# Editing a minibinder against a phage terminase subunit

The target was a P27 family phage terminase small subunit.

Target sequence: MAGQRGRPPKQKVKIKEILSYIEQLPDDNDIKLRLTPDKMIRFRRYIEELQYLEYTIVNLKADIEKNGQIEIYKNGSQETRRANPALTTYVDVVKTYNQLFRQASEILRGTEIDIEKNWM

Starting minibinder: SLSPGAQAEKAALLKQARKNYRDTKKKYLKKFRDLYEEEGLEEVDADDFIEAKRALQKAIFAIIEVQNL

Here is the predicted structure of the unmutated complex.
Amino acid sequence: MAGQRGRPPKQKVKIKEILSYIEQLPDDNDIKLRLTPDKMIRFRRYIEELQYLEYTIVNLKADIEKNGQIEIYKNGSQETRRANPALTTYVDVVKTYNQLFRQASEILRGTEIDIEKNWM
Amino acid sequence: SLSPGAQAEKAALLKQARKNYRDTKKKYLKKFRDLYEEEGLEEVDADDFIEAKRALQKAIFAIIEVQNL
């Protein structure tokens, strides 16, 4: 039973603002940042966890795409609609992903390449 | 502090990370320019922008990670 959305309405963003944001990003050769050993260890750990969660998100999306966001739950002669458990898990994983992404960005706070600052 | 072999490997990884960043910028610039110019859209869902920001920031993270090997 695909096609039903349970999410709130999405916000809109002007494309001109998106283009301006991307055009103002530094050139690849201007991205230069030396981290202390402690920050590098923490940064690497966050990056590794983010990579794993990206894999997890892909698998959850595939399950949702195959089985739909809503499933029919039978209880005797009645049928009810409920969220696919993969969708519930997906929401939780995305929240964790965003928290870790913010933590990785915090290590970079105050640099010219702080993309999170512009996003918020 | 890195050996010559490790320095060469680091340089190759950095070149690859920088190329990926340039390619990611080109990809999203093209995506949003095409939506604006070809399809006449002035706005998109915020999730589309969030996706682009995450991809670009991830590419920047990769450059920083290699720089600090």
């Amino acid at each position: 039973m695909a096609g039903q959305r349970g999410r709130p309405p999405k916000q809109k963003v002007k494309i001109k603002e998106i283009l301006s944001y991307i055009e103002q990003l530094p050139d690849d050769n201007d991205i230069k940042l030396r981290l202390t050993p402690d920050k590098m260890i923490r940064f690497r750990r966050y990056i590794e966890e983010l990579q794993y969660l990206e894999y997890t998100i892909v698998n959850l999306k595939a399950d949702i795409e195959k089985n739909g966001q809503i499933e029919i739950y039978k209880n005797g002669s009645q049928e009810t609609r409920r969220a696919n458990p993969a969708l519930t898990t997906y929401v939780d994983v995305v929240k964790t992903y965003n928290q870790l992404f913010r933590q990785a960005s915090e290590i970079l706070r105050g640099t010219e390449i702080d993309i999170e600052k512009n996003w918020m | 502090s890195l050996s010559p072999g490790a320095q060469a490997e680091k340089a190759a990884l950095l070149k690859q990370a920088r190329k990926n960043y340039r390619d990611t910028k080109k990809k999203y610039l093209k995506k949003f320019r095409d939506l604006y110019e070809e399809e006449g859209l002035e706005e998109v869902d915020a999730d589309d922008f969030i996706e682009a920001k995450r991809a670009l920031q991830k590419a920047i993270f990769a450059i920083i990670e290699v720089q600090n090997l």

All structures and binding effects here are model predictions, so experiments might show something different.

## The flanking contacts and the hydrophobic face

In round 1, modeling suggested that the binder retained its affinity upon R33S, E42K and A46Y. Serine gave up a salt bridge to target E23, while tyrosine added contacts with target V13, E54, Y55 and V58. Binder positions 42 and 46 kept their backbone hydrogen bonds, which need no particular side chain. The starting design remained the current lead.

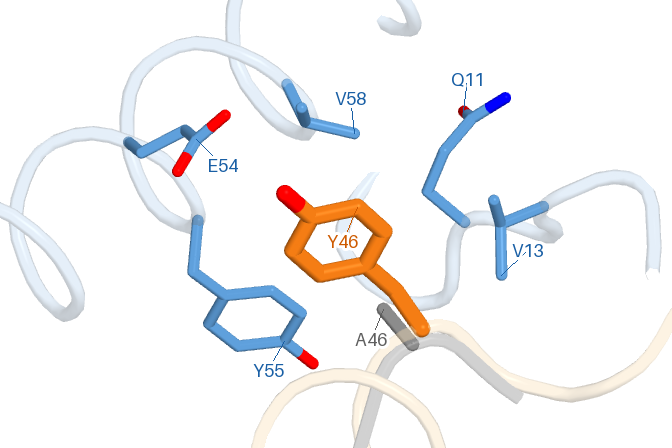
A46Y near target Q11, V13, E54, Y55 and V58, with the old binder overlaid on the new pose (old side chain gray, new orange, target blue). The close-ups each come from a single predicted structure, whose polar contacts are dashed; the text follows the consensus of the predictions, so the two can differ.

Round 2 brought R22E, I60A and I64F, which weakened predicted affinity and were dropped. Binder R22 had formed a salt bridge with target D28, whereas glutamate put a negative charge beside both D27 and D28. On the binder's second helix, alanine lost most of the packing at position 60, and F64 traded target F43 and L108 for M40. Repulsion and lost packing were both plausible causes.

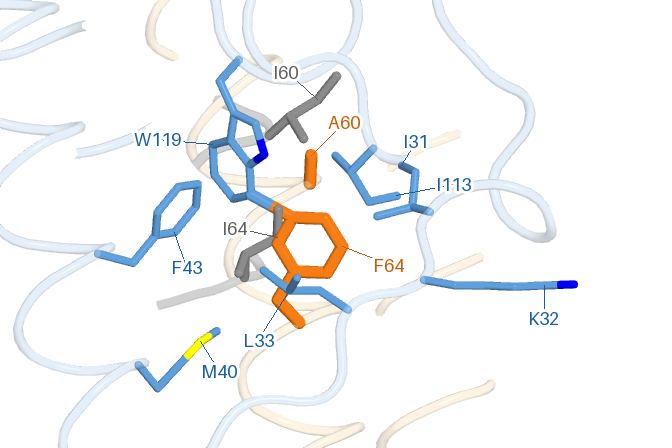
I64F and I60A near target I31, L33, M40 and F43.

With Y36R in round 3, the binder likely ranked alongside the current lead, which stayed. Tyrosine, on the first helix, had rested against target I15 and K16. Arginine kept only I15, suggesting that the ring was dispensable.

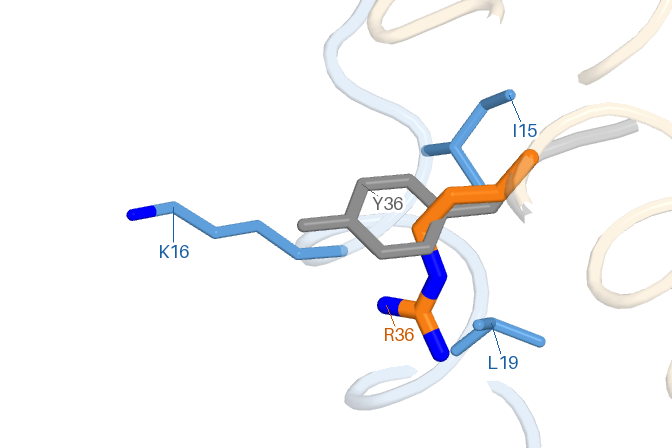
Y36R beside target I15, K16 and L19.

With Y28N, D47P and I64F, the round 4 binder was predicted to grip about the same and was set aside. Position 28 still only grazed target I22, while proline settled against target K10 and Y55. F64 met target I31, L33, M40 and W119, so phenylalanine could be accommodated there, at least in this company.

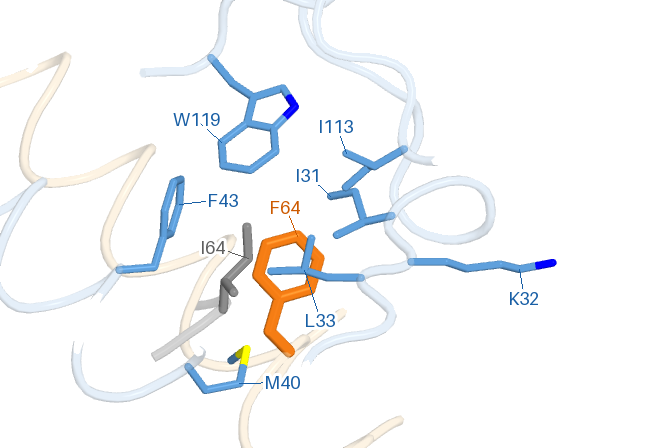
I64F among target I31, L33, M40, F43 and W119.

Modeling of round 5 suggested that L35F left affinity intact, and the current lead stood. Both side chains merely brushed target I15, so the larger ring apparently found little extra surface to bury.

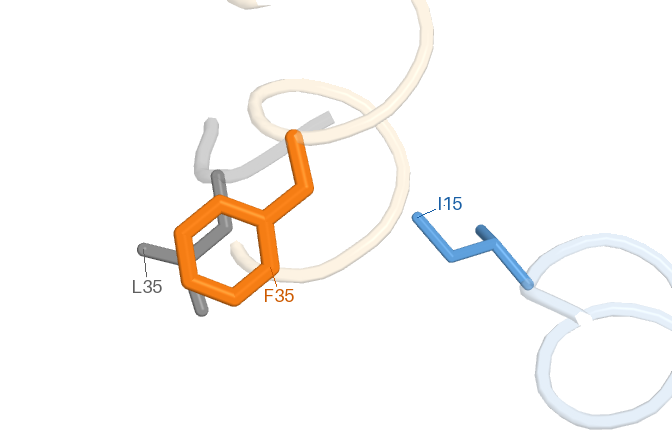
L35F next to target I15.

Round 6, with R33K, Y36F and Q57M, left predicted affinity as it was, and no edit was kept. Lysine stayed against target L19 without the E23 salt bridge, again suggesting that this pair was optional. F36 still covered target I15 and K16, and M57 met target F101 and I115 just as glutamine had.

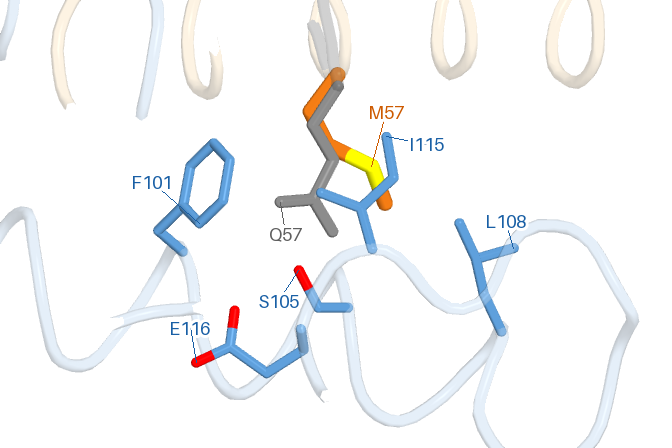
Q57M near target F101, S105, L108 and I115.

## The target's acidic loop and neighboring helices

With R18Y, K25F and R33H in round 7, the binder likely ranked far below the current lead, and the edits were discarded. Y18 reached beyond target D28 to I31 and K32, F25 pressed on target I22 and L25 where lysine had only skimmed them, and H33 lost the E23 salt bridge. The pose shifted, separating binder L56, I60 and I64 from target I22, I31 and L33, respectively. Removing three positive charges near an acidic stretch may have unsettled the fit, though no single edit could be blamed.

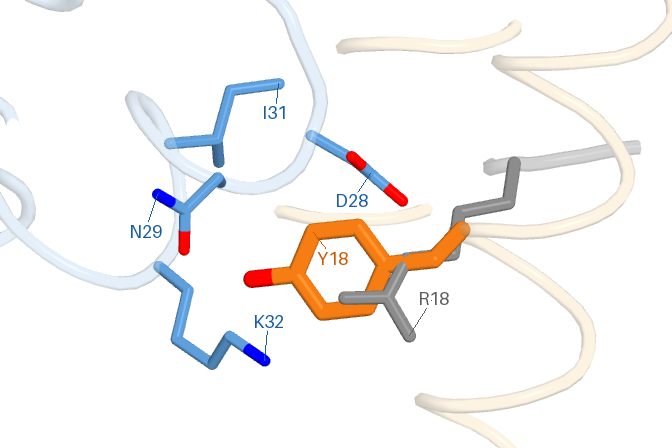
R18Y beside target D28, N29, I31 and K32.

With K58E in round 8, the modelled grip was about the same, so lysine stayed. K58 had paired with target E54, and glutamate paired with target R44 instead. Exchanging one salt bridge for another probably cushioned the charge reversal.

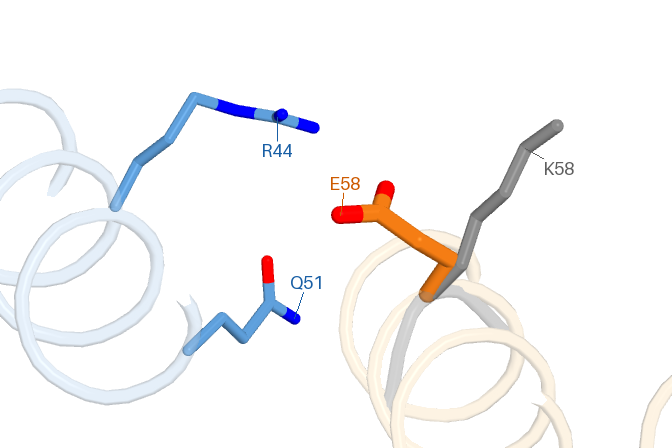
K58E near target R44 and Q51, with the old binder overlaid on the new pose.

In round 9, modeling suggested that the binder lost affinity upon R33F, K53F and I64W, and none was kept. F33 lacked the E23 salt bridge, while F53 gained target F43, I47 and A104. Tryptophan left isoleucine's site among target L33, F43 and L108 for P37 and M40. Nearby, binder Q67 and N68 lost hydrogen bonds to the target backbone at L33 and L35, perhaps because the bulky ring kept the helix end from seating.

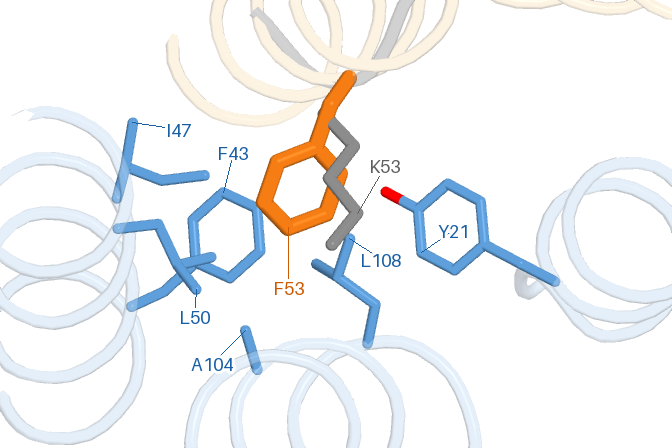
K53F among target Y21, F43, I47 and A104, with the old binder overlaid on the new pose.

## The strand pairing

Round 10's edit, D45E, made no clear difference to predicted affinity and was not retained. The longer acid on the binder's short strand moved its salt bridge from target K12 to K10, apparently an even trade.

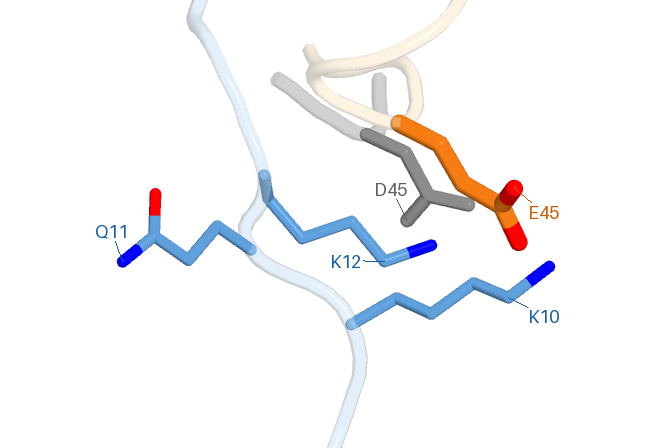
D45E beside target K10, Q11 and K12.

With E43L, A46V and Q57R, the round 11 binder likely stood level with the current lead and did not replace it. L43 lost touch with target V13, which V46 picked up while preserving the backbone bond to Q11. R57 left target F101 and I115 for a salt bridge with E54 and hydrogen bonds to Q51, W119 and M120. Polar groups must shed water to pair, which may have offset these additions.

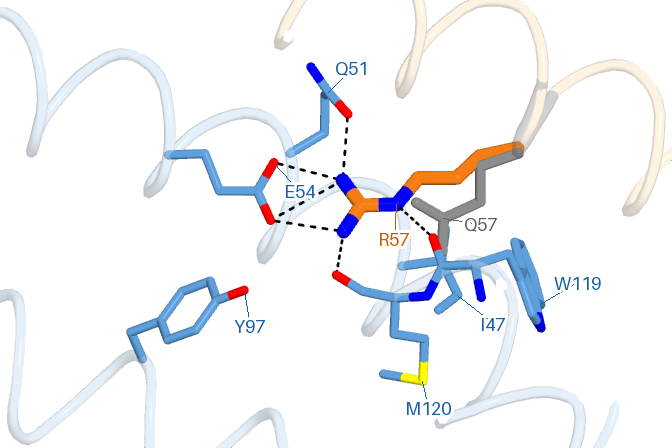
Q57R near target Q51, E54, W119 and M120, with the old binder overlaid on the new pose.

## Along the binder's helices

With E65L in round 12, the binder was predicted to grip better, and this design became the current lead. Glutamate, near the end of the second helix, had made only glancing contact with target M40, F43, R44 and I47. Leucine nestled against M40, F43 and R44, and binder K25 gained a hydrogen bond to the backbone of target P26. This edit came alone, so the credit was its own. The patch probably preferred a nonpolar partner, since even arginine offers a hydrocarbon stem to lean on.

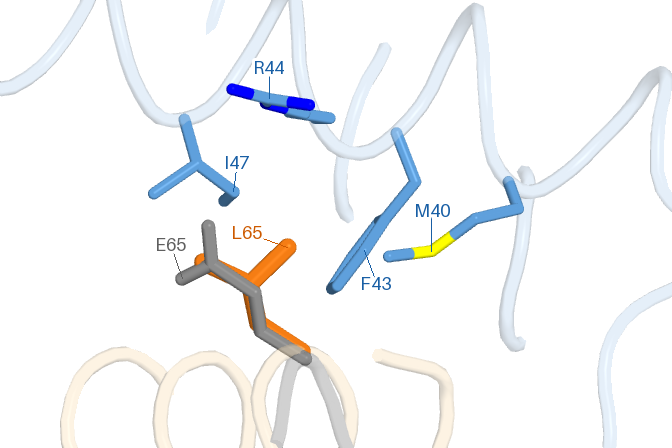
E65L against target M40, F43, R44 and I47.

Modeling of round 13 suggested that affinity held steady upon R18Q, Y28L and L35I, so only E65L went forward. Q18 stayed on target D28 and added a hydrogen bond to N29, L28 remained marginal at target I22, and I35 sat more firmly on target I15. The binder apparently did not need arginine at position 18.

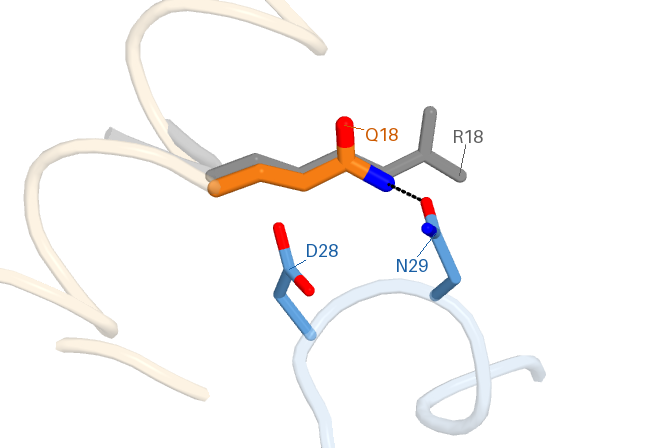
R18Q beside target D28 and N29.

Round 14 combined A59G, I60R and L69Q, improving predicted affinity, and all three joined E65L in the current lead. I60 had lain against target I31 and I115. Arginine kept I31, met L108 and formed a salt bridge with target E112, plausibly suiting a greasy site with an acidic rim. Elsewhere, binder K25 paired with target D27. Position 59 had no steady contact before or after, and 69 stayed peripheral, making I60R the likeliest contributor, although it was never tested alone.

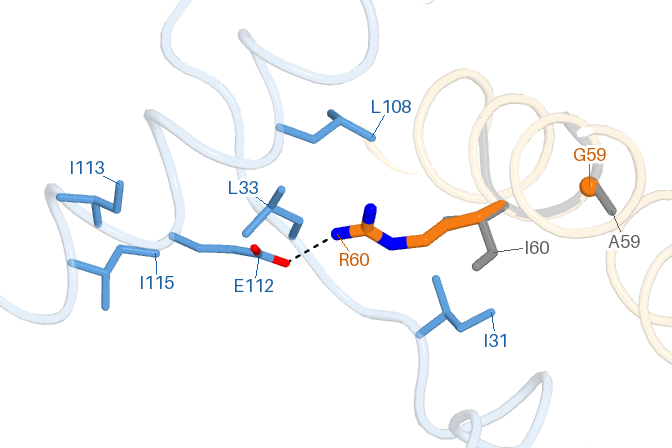
I60R and A59G near target I31, L108, E112 and I115.

With F49D, R54K and L65V in round 15, the binder likely fell far below the current lead and was rejected. It could not be placed reliably on the target, leaving its contacts unknown. Previously, F49 had sat among target V13, I18 and Y21, R54 had engaged target N98 and F101, and L65 had covered the patch around target F43. A charge in the hydrophobic site at 49 was a reasonable suspect, but the other edits could have contributed.

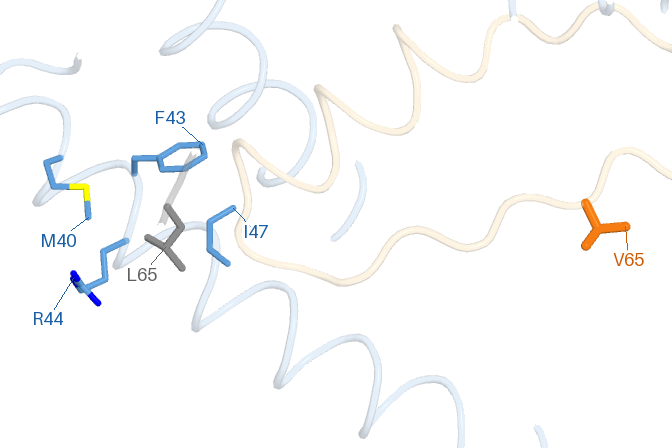
L65V near target M40, F43, R44 and I47, with the variant overlaid on the earlier design's pose.

With L41Q, A46V and F49L in round 16, the expected grip was about the same, and the current lead stayed. Position 41 still hardly reached target I15, and V46 kept the backbone bond to target Q11. Leucine at 49 lost target Y21 but held V13 and I18, suggesting that a smaller hydrophobic side chain could serve.

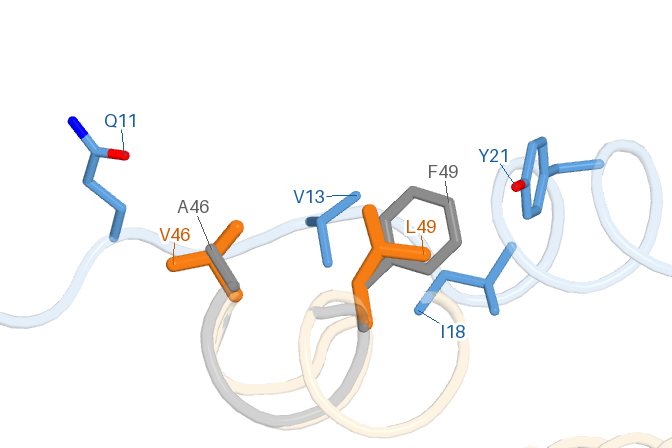
F49L and A46V near target Q11, V13, I18 and Y21.

## What this target wants from a binder

The best design carried A59G, I60R, E65L and L69Q. It was predicted to bind far better than the start, with a confidently modelled interface.

Final sequence: SLSPGAQAEKAALLKQARKNYRDTKKKYLKKFRDLYEEEGLEEVDADDFIEAKRALQKGRFAIILVQNQ

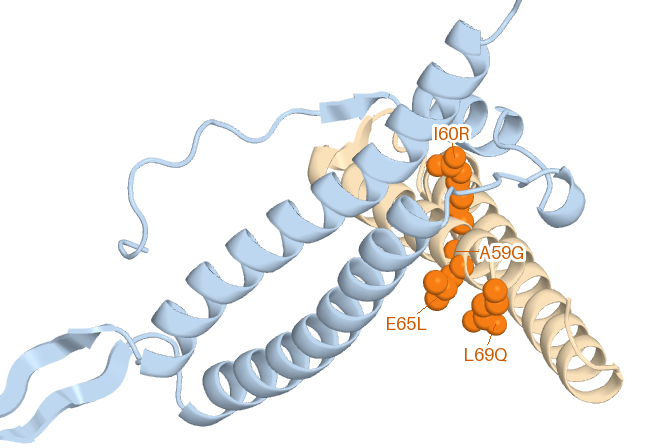
The whole final complex, with the target pale blue, the binder pale orange and side chains that differ from the start as orange spheres.

The predictions favored a hydrophobic binder face: L29, F32, F49 and L56 around target I18 to L25, and F61, I64 and L65 around target F43. Leucine in place of glutamate at 65 was the one isolated gain. The best design also set positive side chains against target acids, with R22 at D28, K25 at D27 and R60 at E112. Hydrogen bonds to the target backbone secured both ends, through the main chain of binder 42, 44 and 46 and the amides of Q67 and N68.

Single edits at binder 35, 36, 45 and 58 changed little. The predictions disfavored combinations that put an acid at 22 or 49, shrank 60 to alanine, enlarged 64 to tryptophan or stripped several positive charges from the first helix, though none of those edits was tested alone.